Mutating a nanobody against a ribonuclease P protein

Target, the ribonuclease P protein component from Peptococcaceae: MIKKIYRLKSPKDFRKAYQKGKSLVNPYLVLYCRKNQKDQYRIGFSISKKVGKAVIRNRVKRRLREICRLHERIFPKGWDLIFVARVRIKDASYRVMEKSVFDLVKRMGDQSWFNY

Starting nanobody: QVQLQESGGGLVQAGGSLRLSCAVSGSGIIIQVSDWYRQAPGKQRELVASLTQNGVKYYADSVKGRFTITRDNAKNTVYLQMNSLKPEDTAVYYCHALVILLSGPGPPGEYWGQGTQVTVSS

Folding the sequences together gives this model.
């Protein structure tokens, strides 16, 4: 079986990250981060209807999941991370999406509020 | 219920300054991200600047060092200070926000203003 990433599943945990977490942005994505009480990262995805029709949204979500799966080692343990797609992502190539994920995670590591 | 209203656009000579404002109205909201976009004629809308609720900023390379995004939380107003303006900055500037409704179902919603014209003459 293909290795799966650790997923954020609970609507309550999504809402905590949105309301109480830290955030970073670039043109394609918003990253919400919140320290959890676990020994592992958890990743959530949110792609609103404004990104496009279901086919487009499913493609974006699938590509973001794959990027995260292939590069799971960049994600810090002890953090909940939510990637929220911005509308421009519908026109982004896989490589642009990948660079956008790396940009946000790298910049997260540079923040004064970040600790491992 | 969430509304964004821009102001402060106009005509200015190259090298000049303008300050754009975006007032966000609505009750029971948390503004997660505030953005300024711009769209020049015949071009795609581009992100110019962003400010998160925790103060993290982003600027497009074309405006770094010249533009500053700030926010007055008491007034729910976001500003774009534009200095050293160039003719290539001519565009319609749009306020945009990602907003959580406290009564709503979870992910942030997107809201746009109607835009304000900025024209920089040489």
């Amino acid at each position: 079986m293909i290795k799966k990433i650790y997923r954020l599943k609970s609507p309550k945990d999504f809402r905590k990250a949105y309301q109480k977490g830290k955030s970073l942005v670039n043109p394609y994505l918003v990253l919400y981060c919140r320290k959890n009480q676990k020994d592992q990262y958890r990743i959530g995805f949110s792609i609103s209807k404004k990104v496009g029709k279901a086919v487009i949204r499913n493609r974006v979500k699938r590509r973001l999941r794959e990027i995260c799966r292939l590069h799971e080692r960049i994600f810090p343990k002890g953090w909940d991370l939510i990637f929220v797609a911005r509308v421009r992502i519908k026109d982004a190539s896989y490589r642009v999406m990948e660079k956008s994920v790396f940009d946000l995670v790298k910049r997260m590591g540079d923040q004064s509020w970040f600790n491992y | 219920q969430v509304q964004l209203q821009e102001s402060g656009g106009g005509l200015v000579q190259a090298g000049g300054s303008l300050r754009l404002s975006c007032a966000v109205s609505g009750s029971g909201i948390i503004i997660q991200v505030s953005d300024w976009y711009r769209q020049a004629p015949g071009k795609q809308r581009e992100l110019v600047a962003s400010l998160t609720q925790n103060g993290v900023k982003y600027y497009a390379d074309s405006v770094k060092g010249r533009f500053t995004i700030t926010r007055d939380n008491a007034k729910n107003t976001v500003y774009l200070q534009m200095n050293s303006l160039k003719p290539e900055d001519t565009a319609v500037y749009y306020c945009h926000a990602l907003v959580i409704l406290l009564s709503g179902p979870g992910p942030p919603g997107e809201y746009w203003g109607q835009g304000t014209q900025v024209t920089v003459s040489s």

The site spanned a target helix carrying Y18 and Q19, the strand from K22 to N26, and nearby residues including P27, Y32, K50 and R86. All three nanobody CDRs and framework residue L47 touched it. Numbering is sequential along each chain and follows no antibody scheme. Structures and binding changes were computed, not measured, and reflect how a prediction model rated each variant's interface.

The first variant was E110L, in CDR3. The glutamate had lain against target K50 and hydrogen-bonded to it through its own backbone. E110L was predicted to be a large loss for binding. The model could not place the variant reliably, so new contacts could not be read. Removing a negative charge beside a lysine was a plausible cause.

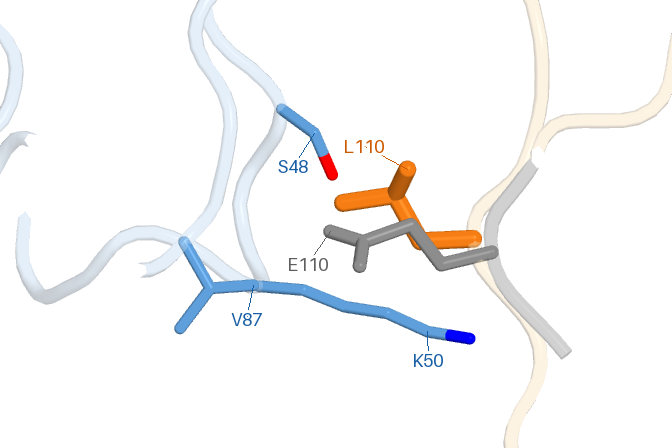
E110L near target S48, K50 and V87, with the old side chain gray, the new one orange and target residues blue. Each close-up shows one of several predicted models, with close polar atoms joined by dashes; some don't hold up in repeat predictions, and the text doesn't count them.

V56T changed a CDR2 valine that only grazed target S23, R107 and Q111. The variant was a predicted hit comparable to the starting design, and it was dropped. Threonine gained a hydrogen bond to the backbone of target S23, while binder E110 stopped packing against target K50. An extra bond at the rim may be worth little when water can supply the same thing.

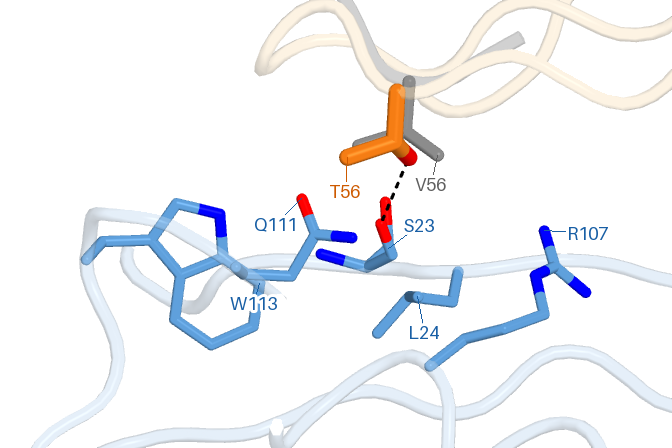
V56T with target S23, L24, R107, Q111 and W113.

Q53K replaced a CDR2 glutamine that hydrogen-bonded to the backbone of target G21. The change boosted predicted binding, and this variant became the best design so far. Lysine bonded instead to the backbone of target Y18 and Q19. These lie at the end of a helix, where exposed carbonyl oxygens probably suited a long, positively charged hydrogen-bond donor.

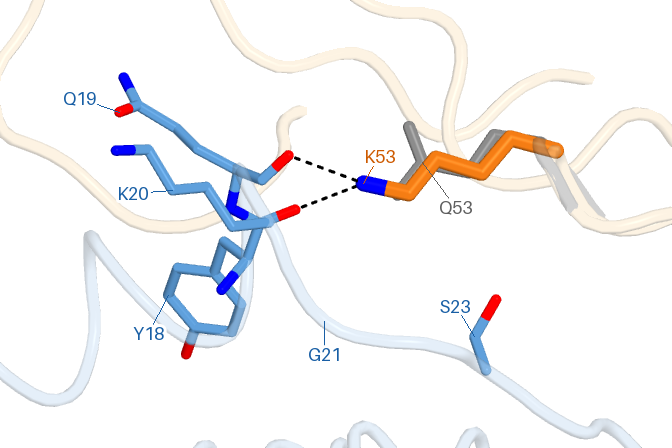
Q53K with target Y18, Q19, K20, G21 and S23.

Y58W enlarged a CDR2 aromatic residue that rested on target P27. Its computed effect on binding was favorable, and it was carried forward with Q53K. Tryptophan kept the P27 contact and added target N26. Aromatic rings stack well on proline, and the broader indole likely covered more of this turn.

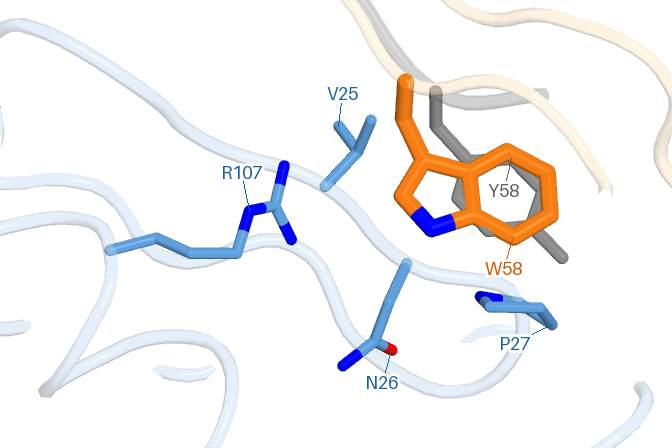
Y58W with target V25, N26, P27 and R107.

L102Y and P108Y went into CDR3 together. L102 had hardly reached target Q19, while P108 sat against target Y18 and Y32. The pair was predicted to weaken binding and was discarded. The nanobody shifted, with Y102 meeting target R15, and Y108 lying against target S48, V84 and A85 and bonding to the A85 backbone. Other contacts appeared too, but binder Q32 lost its bond to the target Y18 backbone, P107 left Y18, and T52 lost its bond to the target S23 backbone. The new contacts apparently did not repay these losses, though neither mutation could be blamed individually.

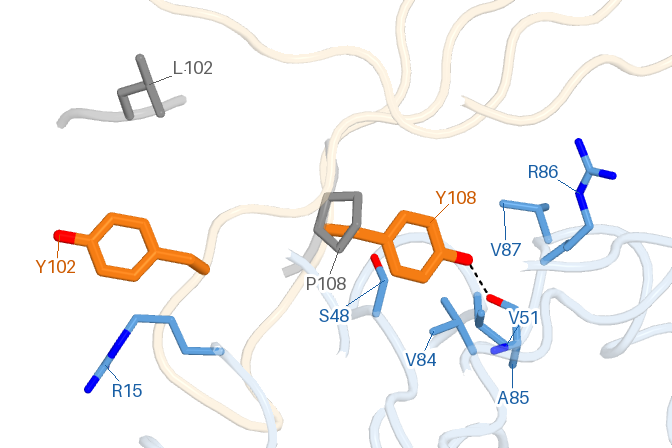
L102Y and P108Y with target R15, S48, V84 and A85, the old binder laid onto the new pose.

K53E reversed the charge of the lysine bonded to the backbone of target Y18 and Q19. It was a predicted loss for binding, so lysine stayed. Glutamate made neither bond and only brushed target S23. Unlike lysine and glutamine, a carboxylate cannot donate hydrogen bonds to carbonyls, which probably explained the drop.

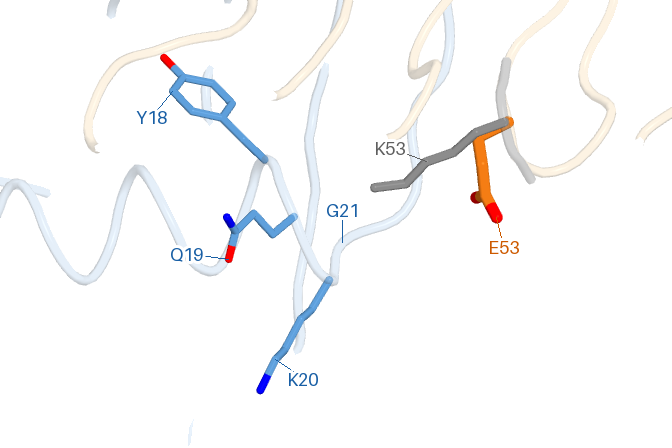
K53E with target Y18, Q19, K20 and G21.

S50R put arginine in place of a small CDR2 serine that lay against target V25. The variant was a far weaker predicted hit than the best design so far, and no dependable pose emerged. Arginine may have been too large for the space, and its charge would have come close to target R86.

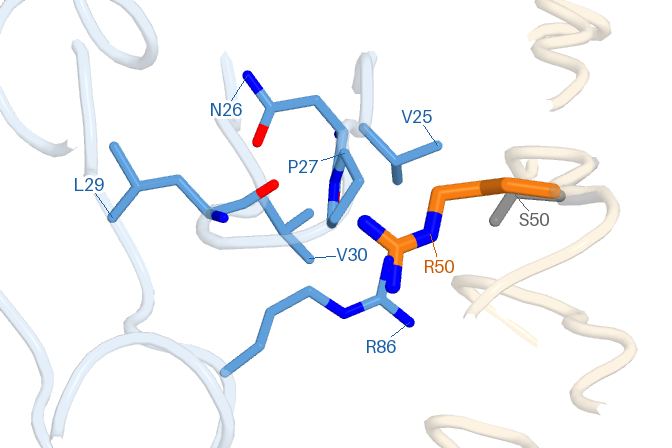
S50R with target V25, P27, V30 and R86, the variant laid onto the earlier design's pose.

E110L was then tried on the design carrying Q53K and Y58W, where the glutamate made only glancing contact with target K50 and V87. It severely impaired predicted binding, again leaving the pose uncertain. Such light contact did not explain so large an effect, although electrostatic attraction can act without close packing.

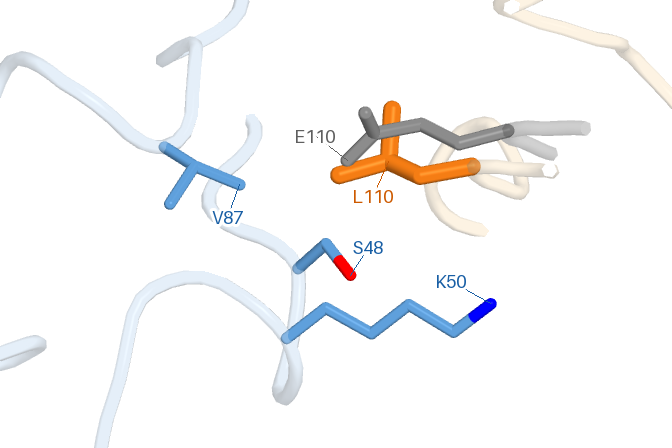
E110L in the Q53K, Y58W design, with target S48, K50 and V87.

P108V replaced the CDR3 proline that sat against target Y18 and Y32. Its computed effect was strongly unfavorable, and the model settled on no trustworthy complex. Valine branches right next to the backbone and may have fitted the loop's shape poorly, but there were no contacts to check this against.

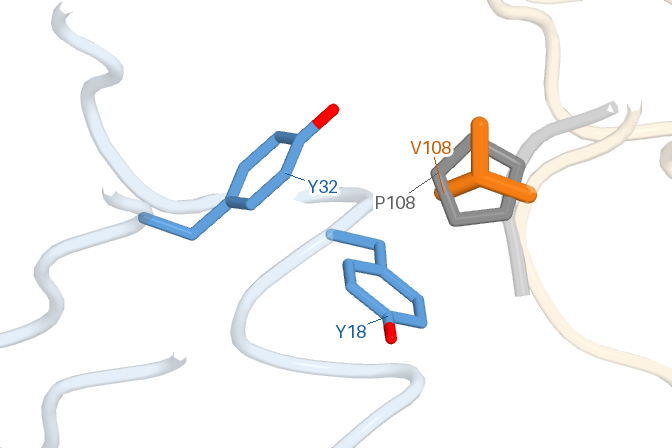
P108V with target Y18 and Y32.

P108L put leucine at the same position beside target Y18 and Y32. It was predicted to leave binding about unchanged, and proline was retained. Leucine kept both tyrosine contacts and reached target V84, while binder P107 came away from Y18. The proline ring was therefore not essential. Leucine, branching farther out than valine, perhaps fitted the space more easily.

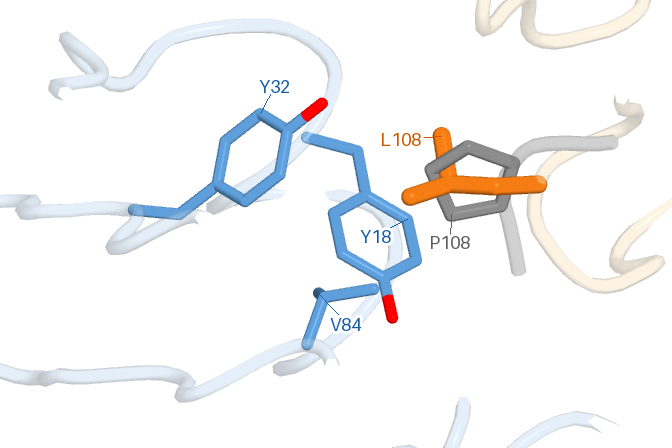
P108L with target Y18, Y32 and V84.

E110R reversed the charge of the glutamate that skimmed target K50 and V87. This was a large predicted loss for binding, with no reliable placement of the nanobody. Arginine might have been repelled by target K50 and R86. Since leucine had also fared badly, the missing negative charge was the simpler shared explanation.

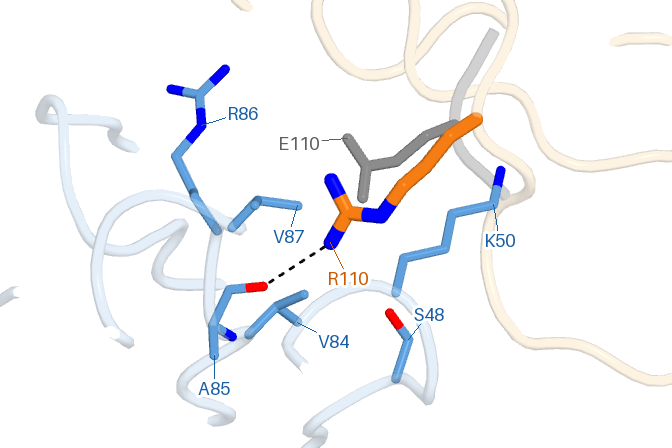
E110R with target S48, K50, R86 and V87.

S34T in CDR1 was combined with N54F in CDR2. S34 had no consistent target contact, whereas N54 lay against target K22 and hydrogen-bonded to S23, including its backbone. The variant was a far weaker predicted hit than the best design so far and yielded no credible pose. Phenylalanine could not make the asparagine's side-chain hydrogen bonds, but this variant alone could not separate the two mutations.

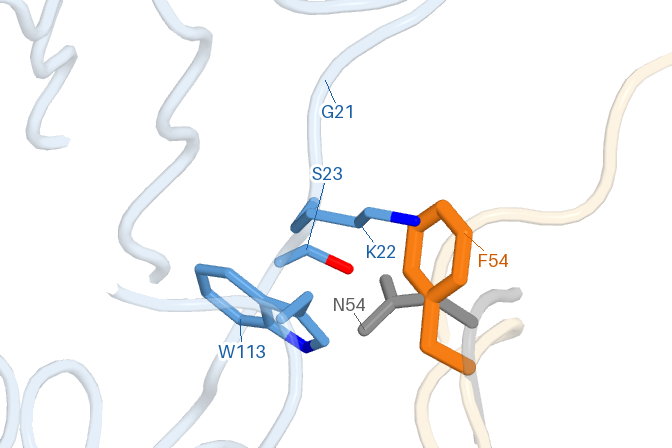
N54F from the S34T, N54F variant, with target G21, K22, S23 and W113.

S50Q placed a longer, neutral side chain where the binder's serine met target V25. It sharply impaired predicted binding, and the pose was again unresolved. With glutamine and arginine both faring so poorly, crowding looked a likelier cause than charge.

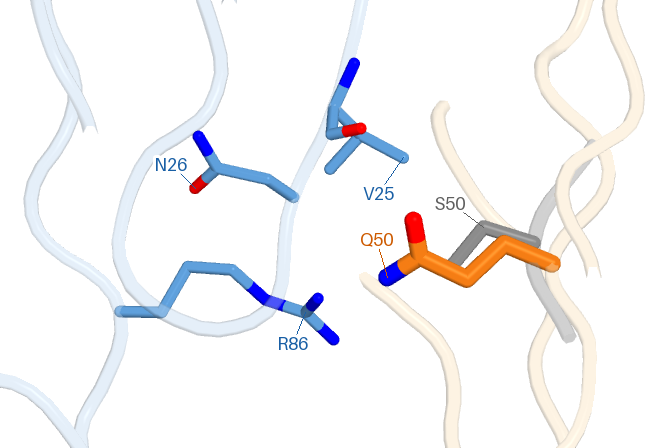
S50Q with target V25, N26 and R86.

Q32N shortened the CDR1 glutamine that bonded to the backbone of target Y18 and leaned on target Y32. Its computed effect was favorable, and it joined the best design so far. Asparagine kept both interactions. Elsewhere, binder I30 gained contact with target Q19 and binder N54 lost a hydrogen bond to target S23, keeping the one to its backbone. These small rearrangements did not clearly account for the gain.

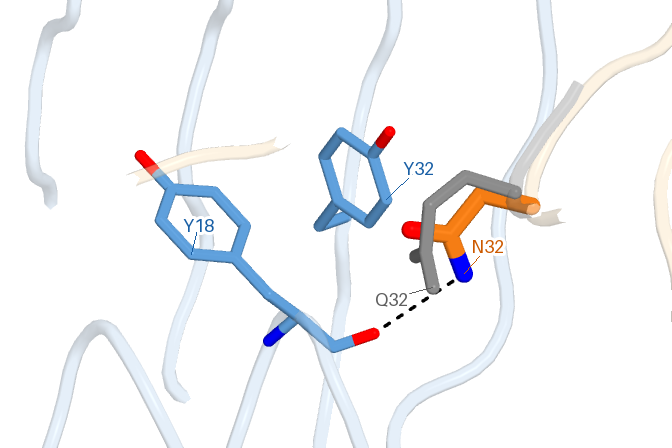
Binder mutation Q32N with target Y18 and Y32.

E110D shortened the CDR3 glutamate, which in this design only grazed target S48 and K50. It was predicted to leave binding much the same and was not adopted. Aspartate packed against target K50, formed a salt bridge with it and bonded to it through its own backbone. Either acid served where leucine and arginine had not, suggesting that the charge mattered more than a particular salt bridge.

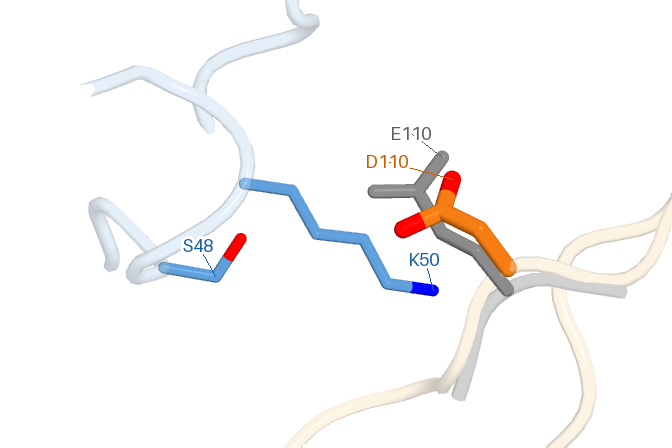
E110D with target S48 and K50.

N54F was next tested alone, replacing the asparagine that lay against target K22 and bonded to the S23 backbone. It was a large predicted loss for binding. Phenylalanine still touched K22, but the hydrogen bond was gone, and binder T52 lost both its bond to the target S23 backbone and its contact with L24. A new bond from binder Y37 to target R86 did not compensate. The bulky ring probably loosened CDR2 from the strand, and it could have accounted for the earlier double mutant's drop without S34T.

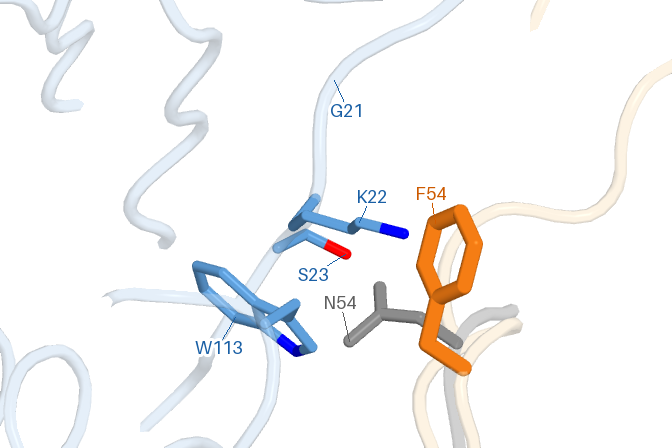
N54F alone, with target G21, K22, S23 and W113.

N32Q, restoring the CDR1 glutamine, was paired with I100L in CDR3. N32 had bonded to the target Y18 backbone and rested on target Y32, while I100 packed against target Y18 and Q19. The variant was a stronger predicted hit and became the best design so far. Glutamine kept the asparagine's contacts and added a hydrogen bond to target Y32, and leucine touched the same residues as isoleucine. Binder I30 left target Q19, but V33 gained contact with target V30, K53 bonded to the Y18 backbone, and N54 regained its extra bond to S23. This step did not separate the two mutations. However, the result differed only by I100L from the lower-ranked Q53K, Y58W design, which suggested that leucine fitted the helix better.

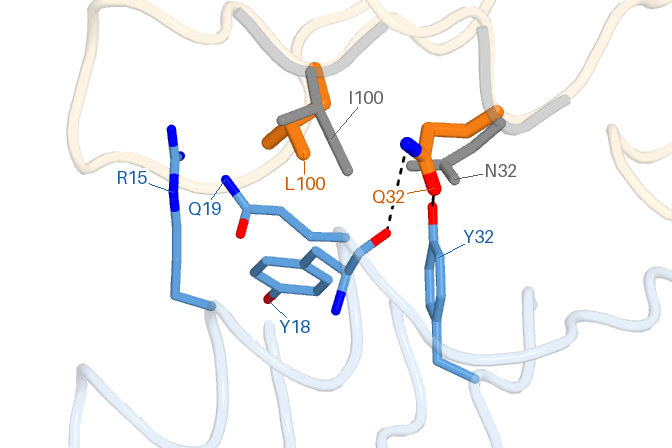
Binder mutations N32Q and I100L with target R15, Y18, Q19 and Y32.

P108L and E110D were then combined. The proline had rested on target Y18, and the glutamate's backbone had bonded to target K50. Together they made no clear difference to predicted binding and were not kept. Leucine added contact with target Y32 and aspartate packed against K50, but binder P107 again left Y18. As with each mutation alone, added contacts brought no evident benefit.

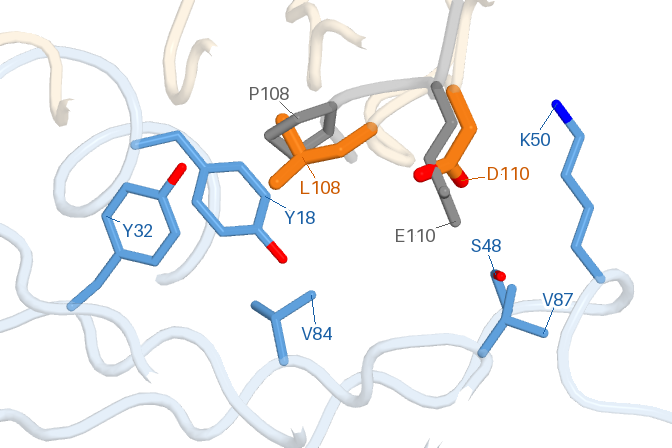
P108L and E110D with target Y18, Y32, S48, K50 and V84.

The best design overall carried Q53K, Y58W and I100L. Its predicted binding was far better than that of the starting nanobody, and its interface was modelled with confidence.

Final sequence: QVQLQESGGGLVQAGGSLRLSCAVSGSGIIIQVSDWYRQAPGKQRELVASLTKNGVKWYADSVKGRFTITRDNAKNTVYLQMNSLKPEDTAVYYCHALVLLLSGPGPPGEYWGQGTQVTVSS

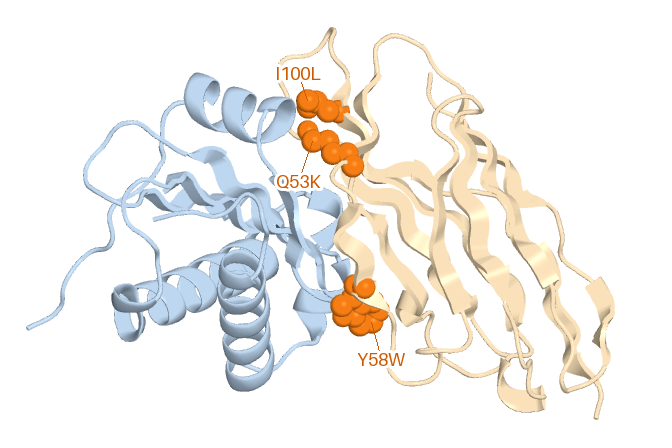
The final complex, with the target pale blue, the binder pale orange and the side chains changed by Q53K, Y58W and I100L as orange spheres.

On the target helix, the predictions favored a positively charged donor at binder position 53 for the backbone of Y18 and Q19, leucine at 100 against those residues, and an amide at 32 reaching target Y18 and Y32. Proline or leucine served at 108. Along the target strand, they favored a small residue at binder position 50 against V25, asparagine at 54 to bond with S23, and tryptophan at 58 over N26 and P27. An acid, glutamate or aspartate, was preferred at 110 near target K50. The final model also held a salt bridge from binder D35 to target R86 and hydrogen bonds from the CDR3 backbone to target R15, though their importance was not tested directly. The predictions argued against long side chains at binder position 50, an acid at 53, phenylalanine at 54, valine at 108, tyrosines at 102 and 108 together, and loss of the negative charge at 110.